Mutating a minibinder against a dihydroneopterin aldolase/epimerase domain

The target was a dihydroneopterin aldolase/epimerase domain-containing protein from a Cytophagales bacterium.

Target sequence: MEKFTVSLNGIELYGYHGLYPGEKELGSKYKIELSFDFVPTKKSELNLEDTIDYKKAYDIVVSVFEVPTLLLENICISTATKLKKAFPNAISIHVSVSKLSPPLGGICEAAKVQYTLK

Starting binder sequence: MISFEGLPREEAQRGYIYVLNLYLANGEDEELREYGNYAVEQFDDEKDRAYMRRVRDQLLDFAEDRREAEAQ

This is the structural model for those sequences.
Amino acid sequence: MEKFTVSLNGIELYGYHGLYPGEKELGSKYKIELSFDFVPTKKSELNLEDTIDYKKAYDIVVSVFEVPTLLLENICISTATKLKKAFPNAISIHVSVSKLSPPLGGICEAAKVQYTLK
Amino acid sequence: MISFEGLPREEAQRGYIYVLNLYLANGEDEELREYGNYAVEQFDDEKDRAYMRRVRDQLLDFAEDRREAEAQ
Repeated sequence: MEKFTVSLNGIELYGYHGLYPGEKELGSKYKIELSFDFVPTKKSELNLEDTIDYKKAYDIVVSVFEVPTLLLENICISTATKLKKAFPNAISIHVSVSKLSPPLGGICEAAKVQYTLK
Repeated sequence: MISFEGLPREEAQRGYIYVLNLYLANGEDEELREYGNYAVEQFDDEKDRAYMRRVRDQLLDFAEDRREAEAQ
């Protein structure tokens, strides 16, 4: 079965999420990846750009990021849920949220949470 | 209800937001709503109240989205 995957890669946002008070004051840089799988209804419409409104998907991520949130898992779940409502033809939606340079006391490139909603 | 009265404005906001997030994490959605309403009332400035309402509403929205995702 043919399917298309449409992705928004490398969305960068600043946010004030996490467990520590100092972390909430200074903020952190986040990288977000979105992927949508769908099955096109017509072969003559193989133009990927016609299937997902990128601006709408981006705006949803930005809105979910507005409020400081303790657990990134909630950001992932909420983003995926809103994206599914916005793009009901997607047969699966994948959301990845990475906190860059997390304050763990050592060198770590990112702490990542990923979620897939079908 | 846990209060952050007497702290500087930004510290109080962070305290209320932290407690709201604990209610969300624990699945205590009714307490989240009640405390969210309380937290808004702890600020006199309308800009601060509006911000706390956005926080309350978005965290309640997270709870609803989580419930919908769990139903799948």

All structures and binding effects described here were predicted by computation, and none was measured in an experiment.

1. The first candidate changed the binder from R to W at position 14, in helix 1, and Y to W at position 51, in helix 3. R14 had formed a salt bridge with target E25, while Y51 had only grazed target P68. The variant was predicted to gain affinity and became the working design. W14 lay against target Y16, L19, K24 and P68, W51 covered target E66, V67 and P68, and binder F62 reached target N74. The broad indole rings probably buried enough loop surface to outweigh the lost salt bridge, though their contributions were not separated here.

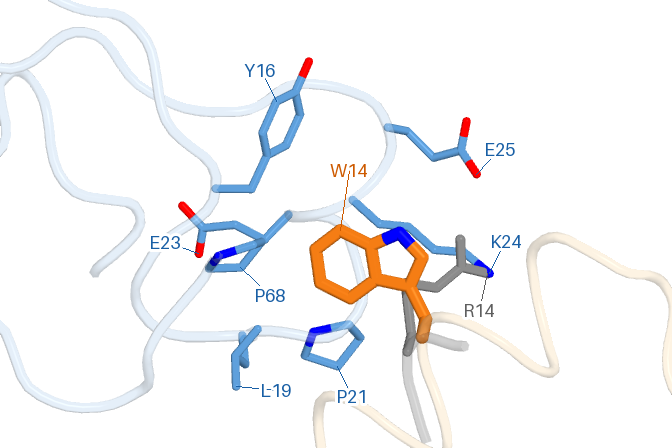
R to W at position 14, with the old side chain gray, the new one orange, and target residues including Y16, L19, K24, E25 and P68 blue. Here and below, any dashes link polar atoms that lie close in one sampled model; the text follows the consensus of the predictions, so the two can differ.

2. E to D at position 11, in helix 1, was paired with R to K at position 66, in helix 3. E11 had brushed target K24, and R66 target N74 and I77. The predicted verdict was an impaired binder, and neither mutation was kept. D11 had no stable contact, while K66 rested on target N74. Binder I17 gained a contact, but Y18, W51 and F62 lost their hold on target L19, V67 and N74, respectively. Both charges were preserved, so side-chain reach or shape may have mattered.

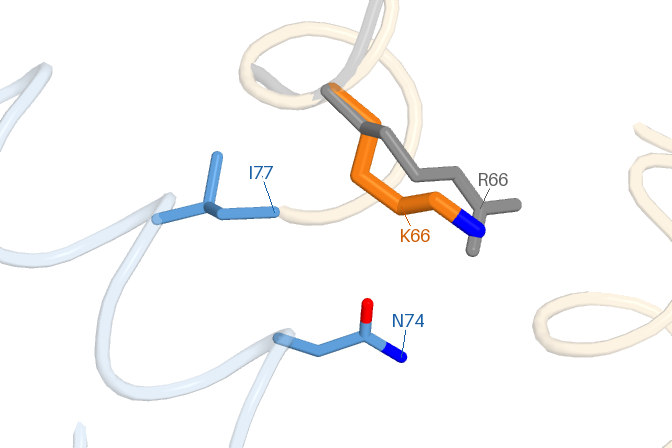
R to K at position 66, beside target N74 and I77.

3. Helix 3 received V to W at position 55 and D to T at position 65. V55 had packed against target V67; D65 had touched target T81, hydrogen-bonded to S78 and paired with K82. The mutations were predicted to leave binding far weaker and were dropped. No reliable bound arrangement emerged. Tryptophan may have crowded a site suited to valine, and threonine could not supply the negative charge, but either could have been responsible.

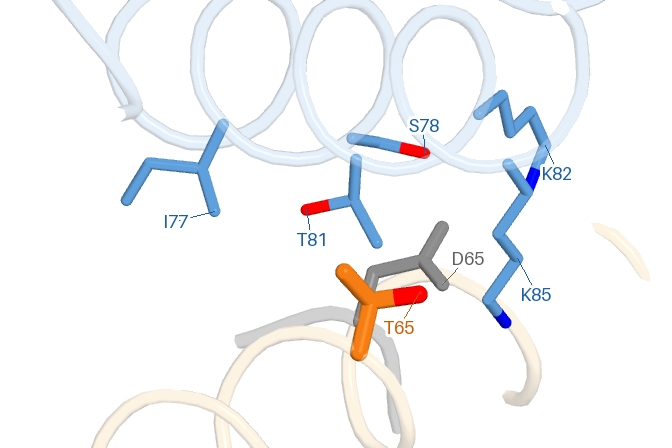
D to T at position 65, overlaid on the earlier design's pose near target S78, T81 and K82.

4. This candidate combined W to R at position 14 with D to E at position 61, in helix 3. W14 had contacted target Y16, L19, K24 and P68, and D61 had formed a salt bridge with target K82. Against the working design, it was computed to be far worse and was set aside. Its placement on the target was uncertain. Losing the aromatic ring was the larger chemical change, although this pair alone could not establish the cause.

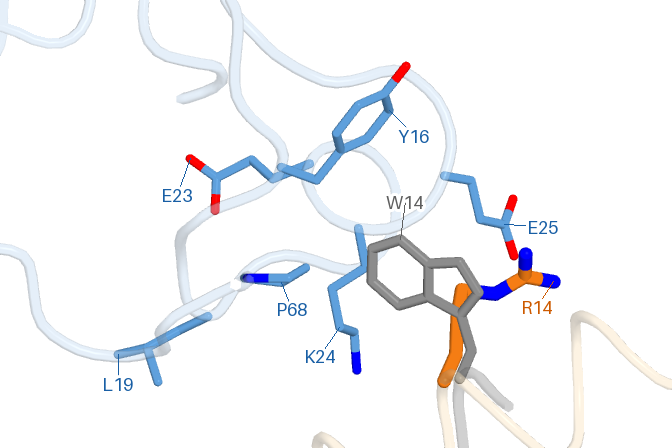
W to R at position 14, with target Y16, L19, K24 and P68.

5. Next came L to E at position 22, in helix 1, and Q to I at position 58, in helix 3. L22 had lightly touched target L70, and Q58 had leaned on target V67. Predicted affinity fell sharply, and the working design stood. There was no dependable complex to inspect. A charge beside the target's leucine, or a branched side chain replacing flexible, polar glutamine, might have been poorly accommodated.

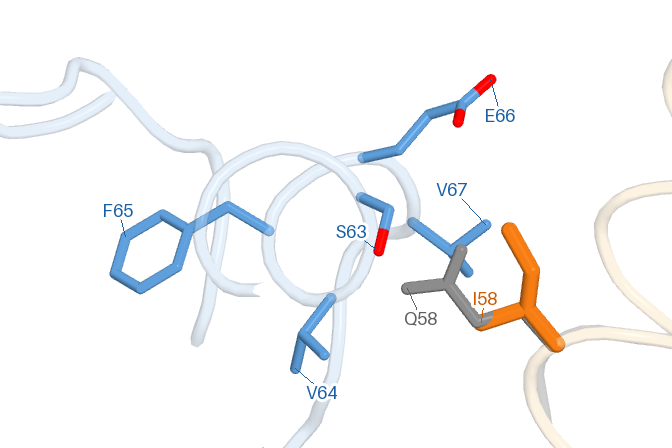
Q to I at position 58, near target S63, V64 and V67.

6. W to R at position 14 was then made alone, removing the ring that had lain on target Y16, L19, K24 and P68. This variant was predicted to lose much of its affinity and was discarded. It could not be placed with confidence. The reversion isolated W14 as important, at least with W51 present, probably because arginine could not replace its packing over a largely nonpolar patch. That loss was also enough to account for candidate 4.

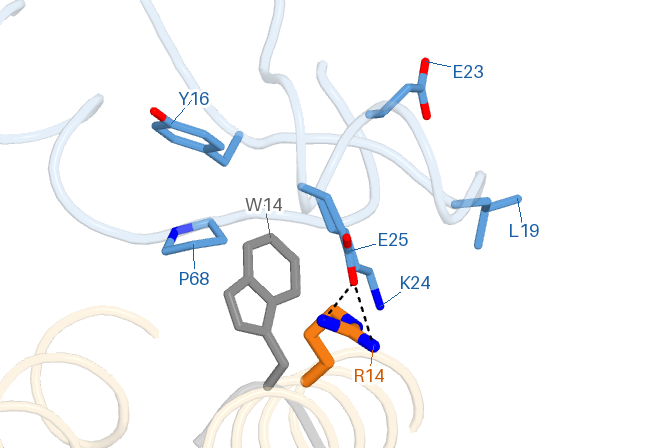
The lone mutation of W to R at position 14, among target Y16, L19, E25 and P68.

7. The binder's last residue was mutated, Q to M at position 72. The glutamine, in a loop, had made only glancing contact with target L117. The modelled verdict was poorer binding, so Q72 stayed. M72 settled against target K84 and L117, and binder D65 added contacts with target T81 and K82, but binder W51 lost target E66. Extra packing at the tail may have come at a cost elsewhere, though the contacts gave no clear explanation.

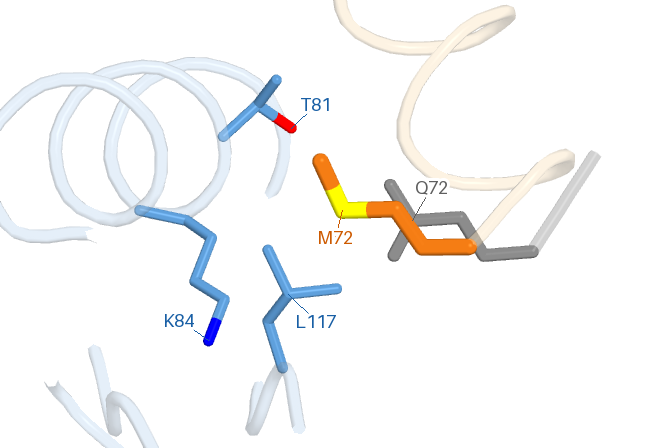
Q to M at position 72, with target T81, K84 and L117.

8. N to L at position 21, in helix 1, accompanied L to K at position 59, in helix 3. N21 had nestled against target L19, T69 and L70, hydrogen-bonding to T69 and the backbone of P68 and L70. Binder L59 had touched target V67. The pair was expected to leave the binder holding far less tightly and was rejected. No convincing pose was found. Leucine's side chain could not reproduce asparagine's hydrogen bonds, and lysine brought charge to a nonpolar contact; both were plausible causes.

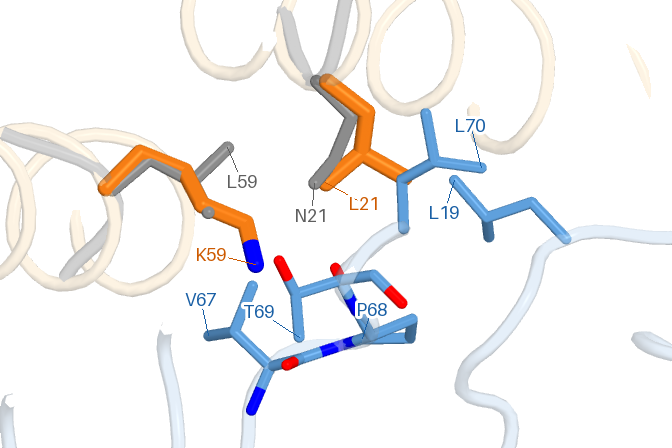
N to L at position 21 and L to K at position 59, superimposed on the earlier design's pose by target L19, V67, P68, T69 and L70.

9. Helix 3 was given F to V at position 62 and R to E at position 66. F62 had spanned target V64, T69, N74 and S78, while R66 had skimmed target N74 and I77. Relative to the working design, the prediction was much worse, and both were abandoned. The binding mode was unresolved. Valine was probably too small to fill the ring's place, though the charge reversal could also have contributed.

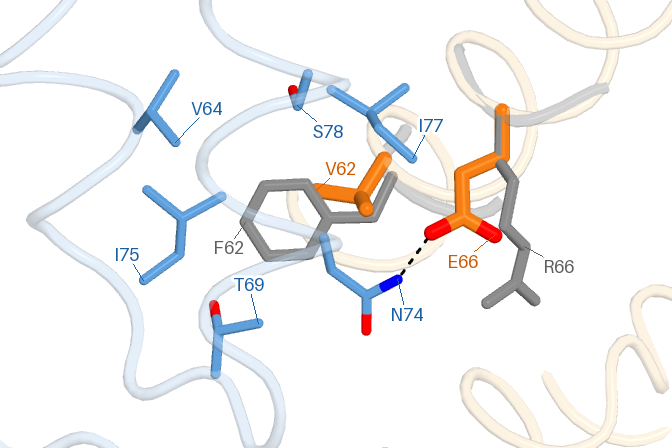
F to V at position 62 and R to E at position 66, facing target V64, T69, N74, I77 and S78.

10. L to N at position 59 was tried with D to Y at position 61. The old residues had supplied packing against target V67 and a salt bridge to target K82, respectively. Computed affinity was greatly reduced, and neither was carried forward. With no trustworthy pose, the explanation remained an inference: one mutation made a hydrophobic contact polar, and the other replaced a complementary charge with a bulky ring.

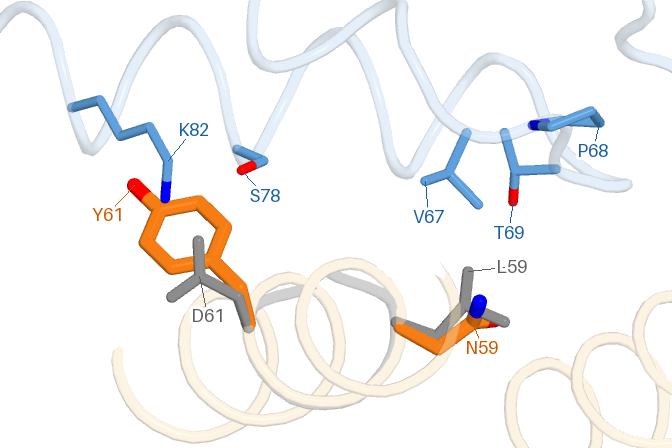
L to N at position 59 and D to Y at position 61, laid over the earlier design's pose near target V67 and K82.

11. A to E at position 25 altered a helix 1 residue that had scarcely reached target L70 and L71. The variant was predicted to gain affinity and became the working design. The binder's new E25 packed against both leucines and hydrogen-bonded to target N74. Binder I17 also met target L19, and binder R54 formed hydrogen bonds with target S63. Glutamate apparently suited this site because its methylene groups could lie along the leucines while its carboxylate reached a polar partner.

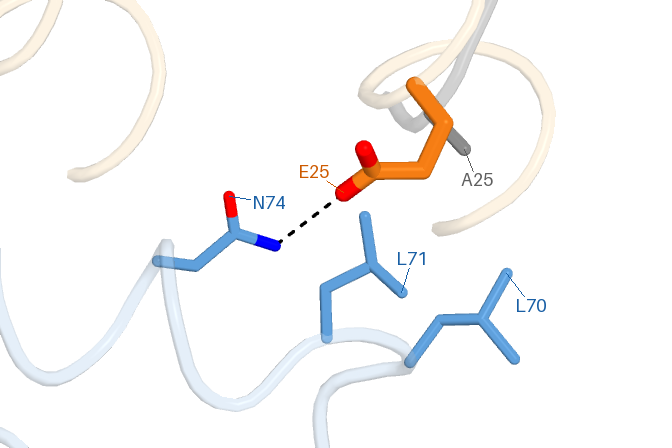
A to E at position 25, next to target L70, L71 and N74.

12. This candidate carried Q to A at position 58 and R to Q at position 66. Q58 had rested on target V67, and in the current working design R66 had hydrogen-bonded to target N74. The predicted verdict was a severely impaired binder, which was not retained. Its position on the target was unclear. Both side chains became shorter and may have fallen out of reach of their partners, but their effects could not be separated.

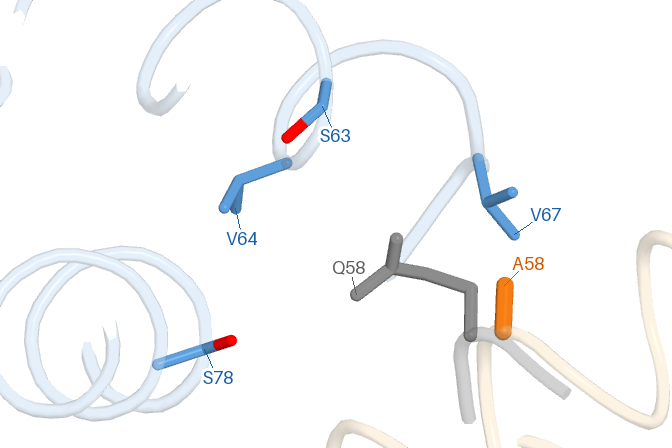
Q to A at position 58, with target S63, V64, V67 and S78.

13. A to Q at position 71 changed the end of helix 3, where alanine had made no lasting target contact. The mutation was predicted to leave binding about as tight as before, and A71 was kept. Glutamine found no steady partner either, consistent with a position outside the interface.

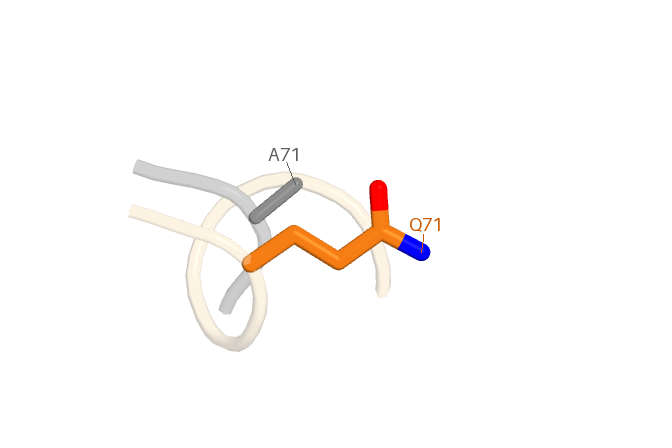
A to Q at position 71, with no target residue near enough to draw.

14. E to K at position 11 reversed the charge of a residue that had just reached target K24. Compared with the working design, the computed result was worse, so E11 remained. K11 had no persistent contact, binder I17 lost target L19, and binder R54 lost its hydrogen bonds to target S63. Repulsion from the target's lysine was possible. Since aspartate had also lost the contact in candidate 2, glutamate's length may have mattered along with its charge.

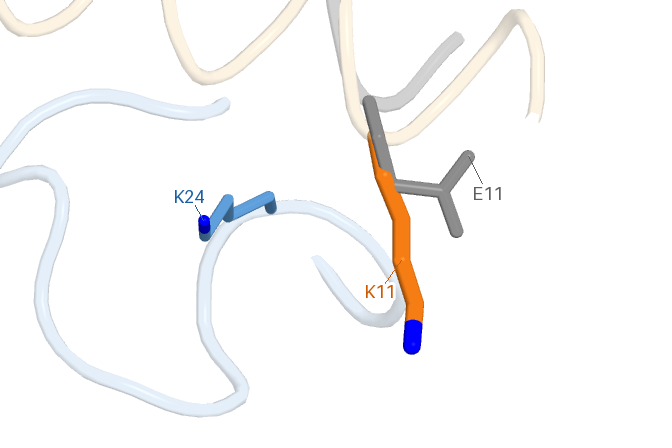
E to K at position 11, near target K24.

15. V to I at position 40, in helix 2, was combined with D to E at position 61. V40 had made no regular target contact, and D61 had paired with target K82. Predicted affinity improved, and both mutations entered the working design. I40 remained off the interface and E61 kept the salt bridge, so the contacts did not explain the gain. Better packing within the binder or an easier reach to the lysine were both possible.

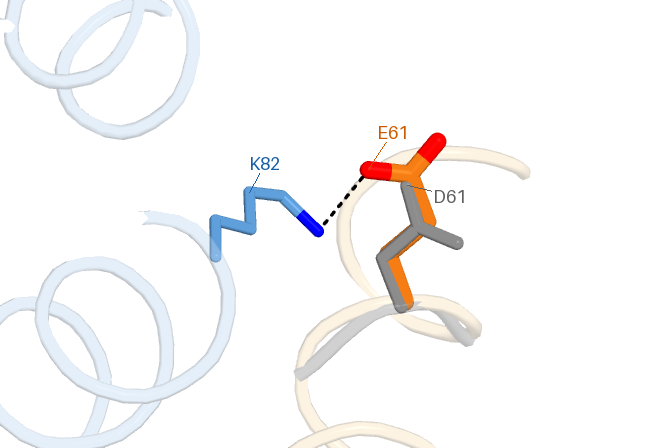
D to E at position 61, opposite target K82.

16. D to I at position 65 was made together with R to I at position 66. D65 had engaged target S78, T81 and K82, whereas R66 had only brushed target N74 and I77. The variant was predicted to suffer a large loss of affinity and was dropped. No credible complex was obtained. Isoleucine at position 65 could provide neither the hydrogen bond nor the salt bridge, and adjacent beta-branched residues may also have destabilized the helix.

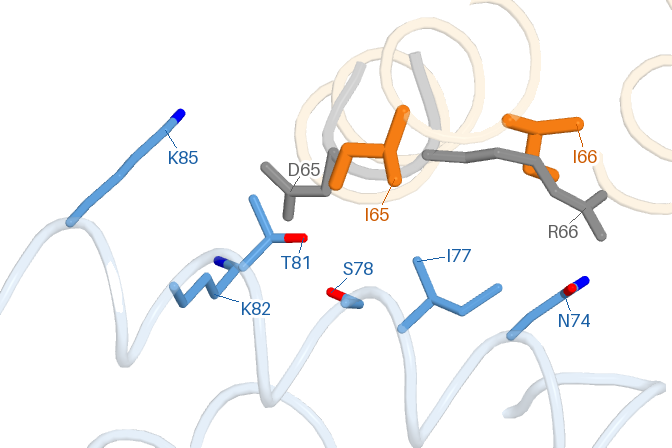
D to I at position 65 and R to I at position 66, along target N74, I77, S78, T81 and K82.

17. E to I at position 61 replaced the acid that had paired with target K82. The computed verdict was a weaker binder, and E61 was retained. I61 only grazed target S78 and K82. Binder E25 gained packing against target L70, but binder R54 lost a hydrogen bond to target S63, and binder E68 its salt bridge to target K85. This single mutation suggested that a negative charge served the position better than hydrophobic bulk.

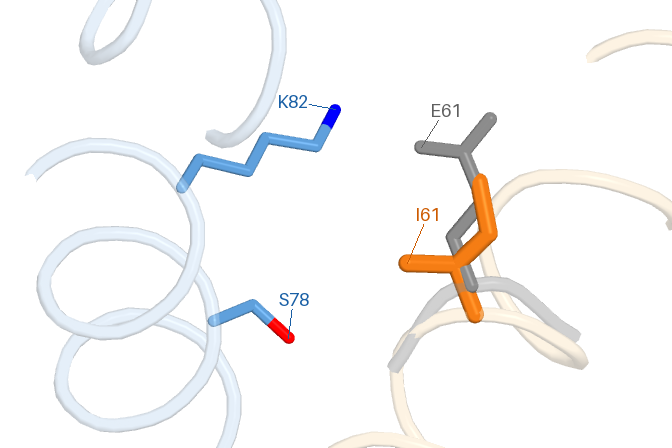
E to I at position 61, beside target S78 and K82.

18. D to M at position 65 was paired with R to L at position 66. D65 had hydrogen-bonded to target S78, touched T81 and bridged to K82; binder R66 had sat at the fringe of target N74 and I77. The mutations were expected to loosen binding greatly and were not adopted. The bound geometry was undetermined. Both new residues generally suit helices, so lost polar contacts seemed the likelier explanation, shared with candidates 3 and 16, although D65 was never mutated alone.

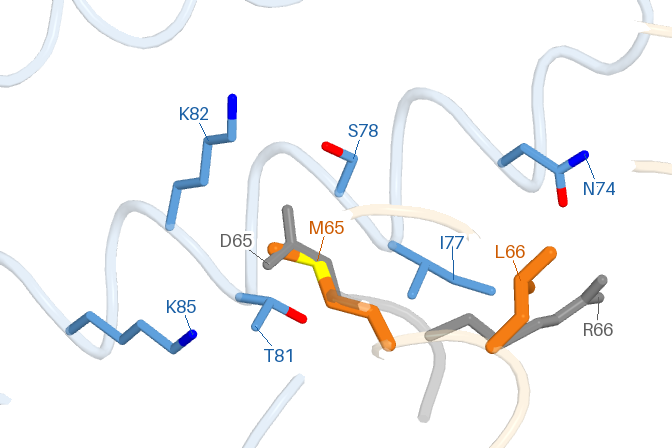
D to M at position 65 and R to L at position 66, with target N74, I77, S78, T81 and K82.

The best design overall was candidate 15, predicted to bind far better than the start and modelled with a confident interface. It carried R to W at position 14, A to E at position 25, V to I at position 40, Y to W at position 51 and D to E at position 61.

Final binder sequence: MISFEGLPREEAQWGYIYVLNLYLENGEDEELREYGNYAIEQFDDEKDRAWMRRVRDQLLEFAEDRREAEAQ

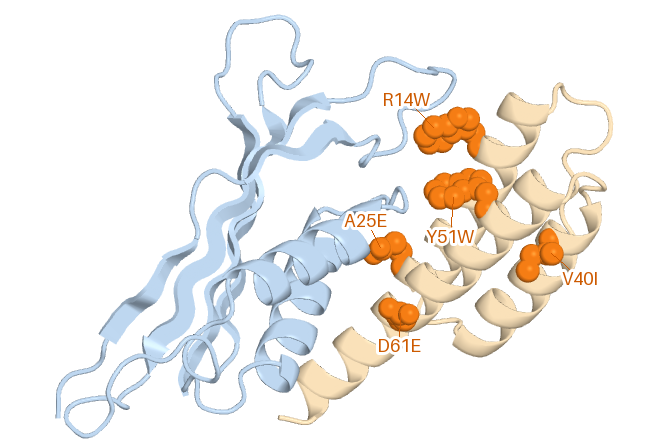
The whole final complex, with the target pale blue, the binder pale orange, and side chains that differ from the start as orange spheres.

The predictions favored a binder that covered the target's nonpolar loop residues using helices 1 and 3. In helix 1, single mutations supported a large aromatic at position 14, against target Y16, L19 and P68, and glutamate at position 25, reaching target L71 and N74. Between them, binder I17 and Y18 covered target L19, and the amide of binder N21 bonded to the target's loop backbone. In helix 3, W51, V55, Q58 and L59 gathered around target V67, R54 engaged target S63 and E66, and the ring of F62 lay across target V64, T69, N74 and S78. Farther along, the predictions favored acids, with binder E61 and D65 facing target K82 and binder E68 facing target K85. In this helix, only position 61 among the interface residues was tested alone; the others rested on paired mutations or modelled contacts.

The predictions disfavored arginine at binder position 14, lysine at 11, isoleucine at 61 and methionine at 72. Less directly, they argued against shrinking F62, enlarging V55, making L59 polar, or removing the polar groups of N21, Q58 and D65. Added hydrophobic bulk was favored over the target's nonpolar loop patch, while negative charge was preferred opposite the lysines of its helix.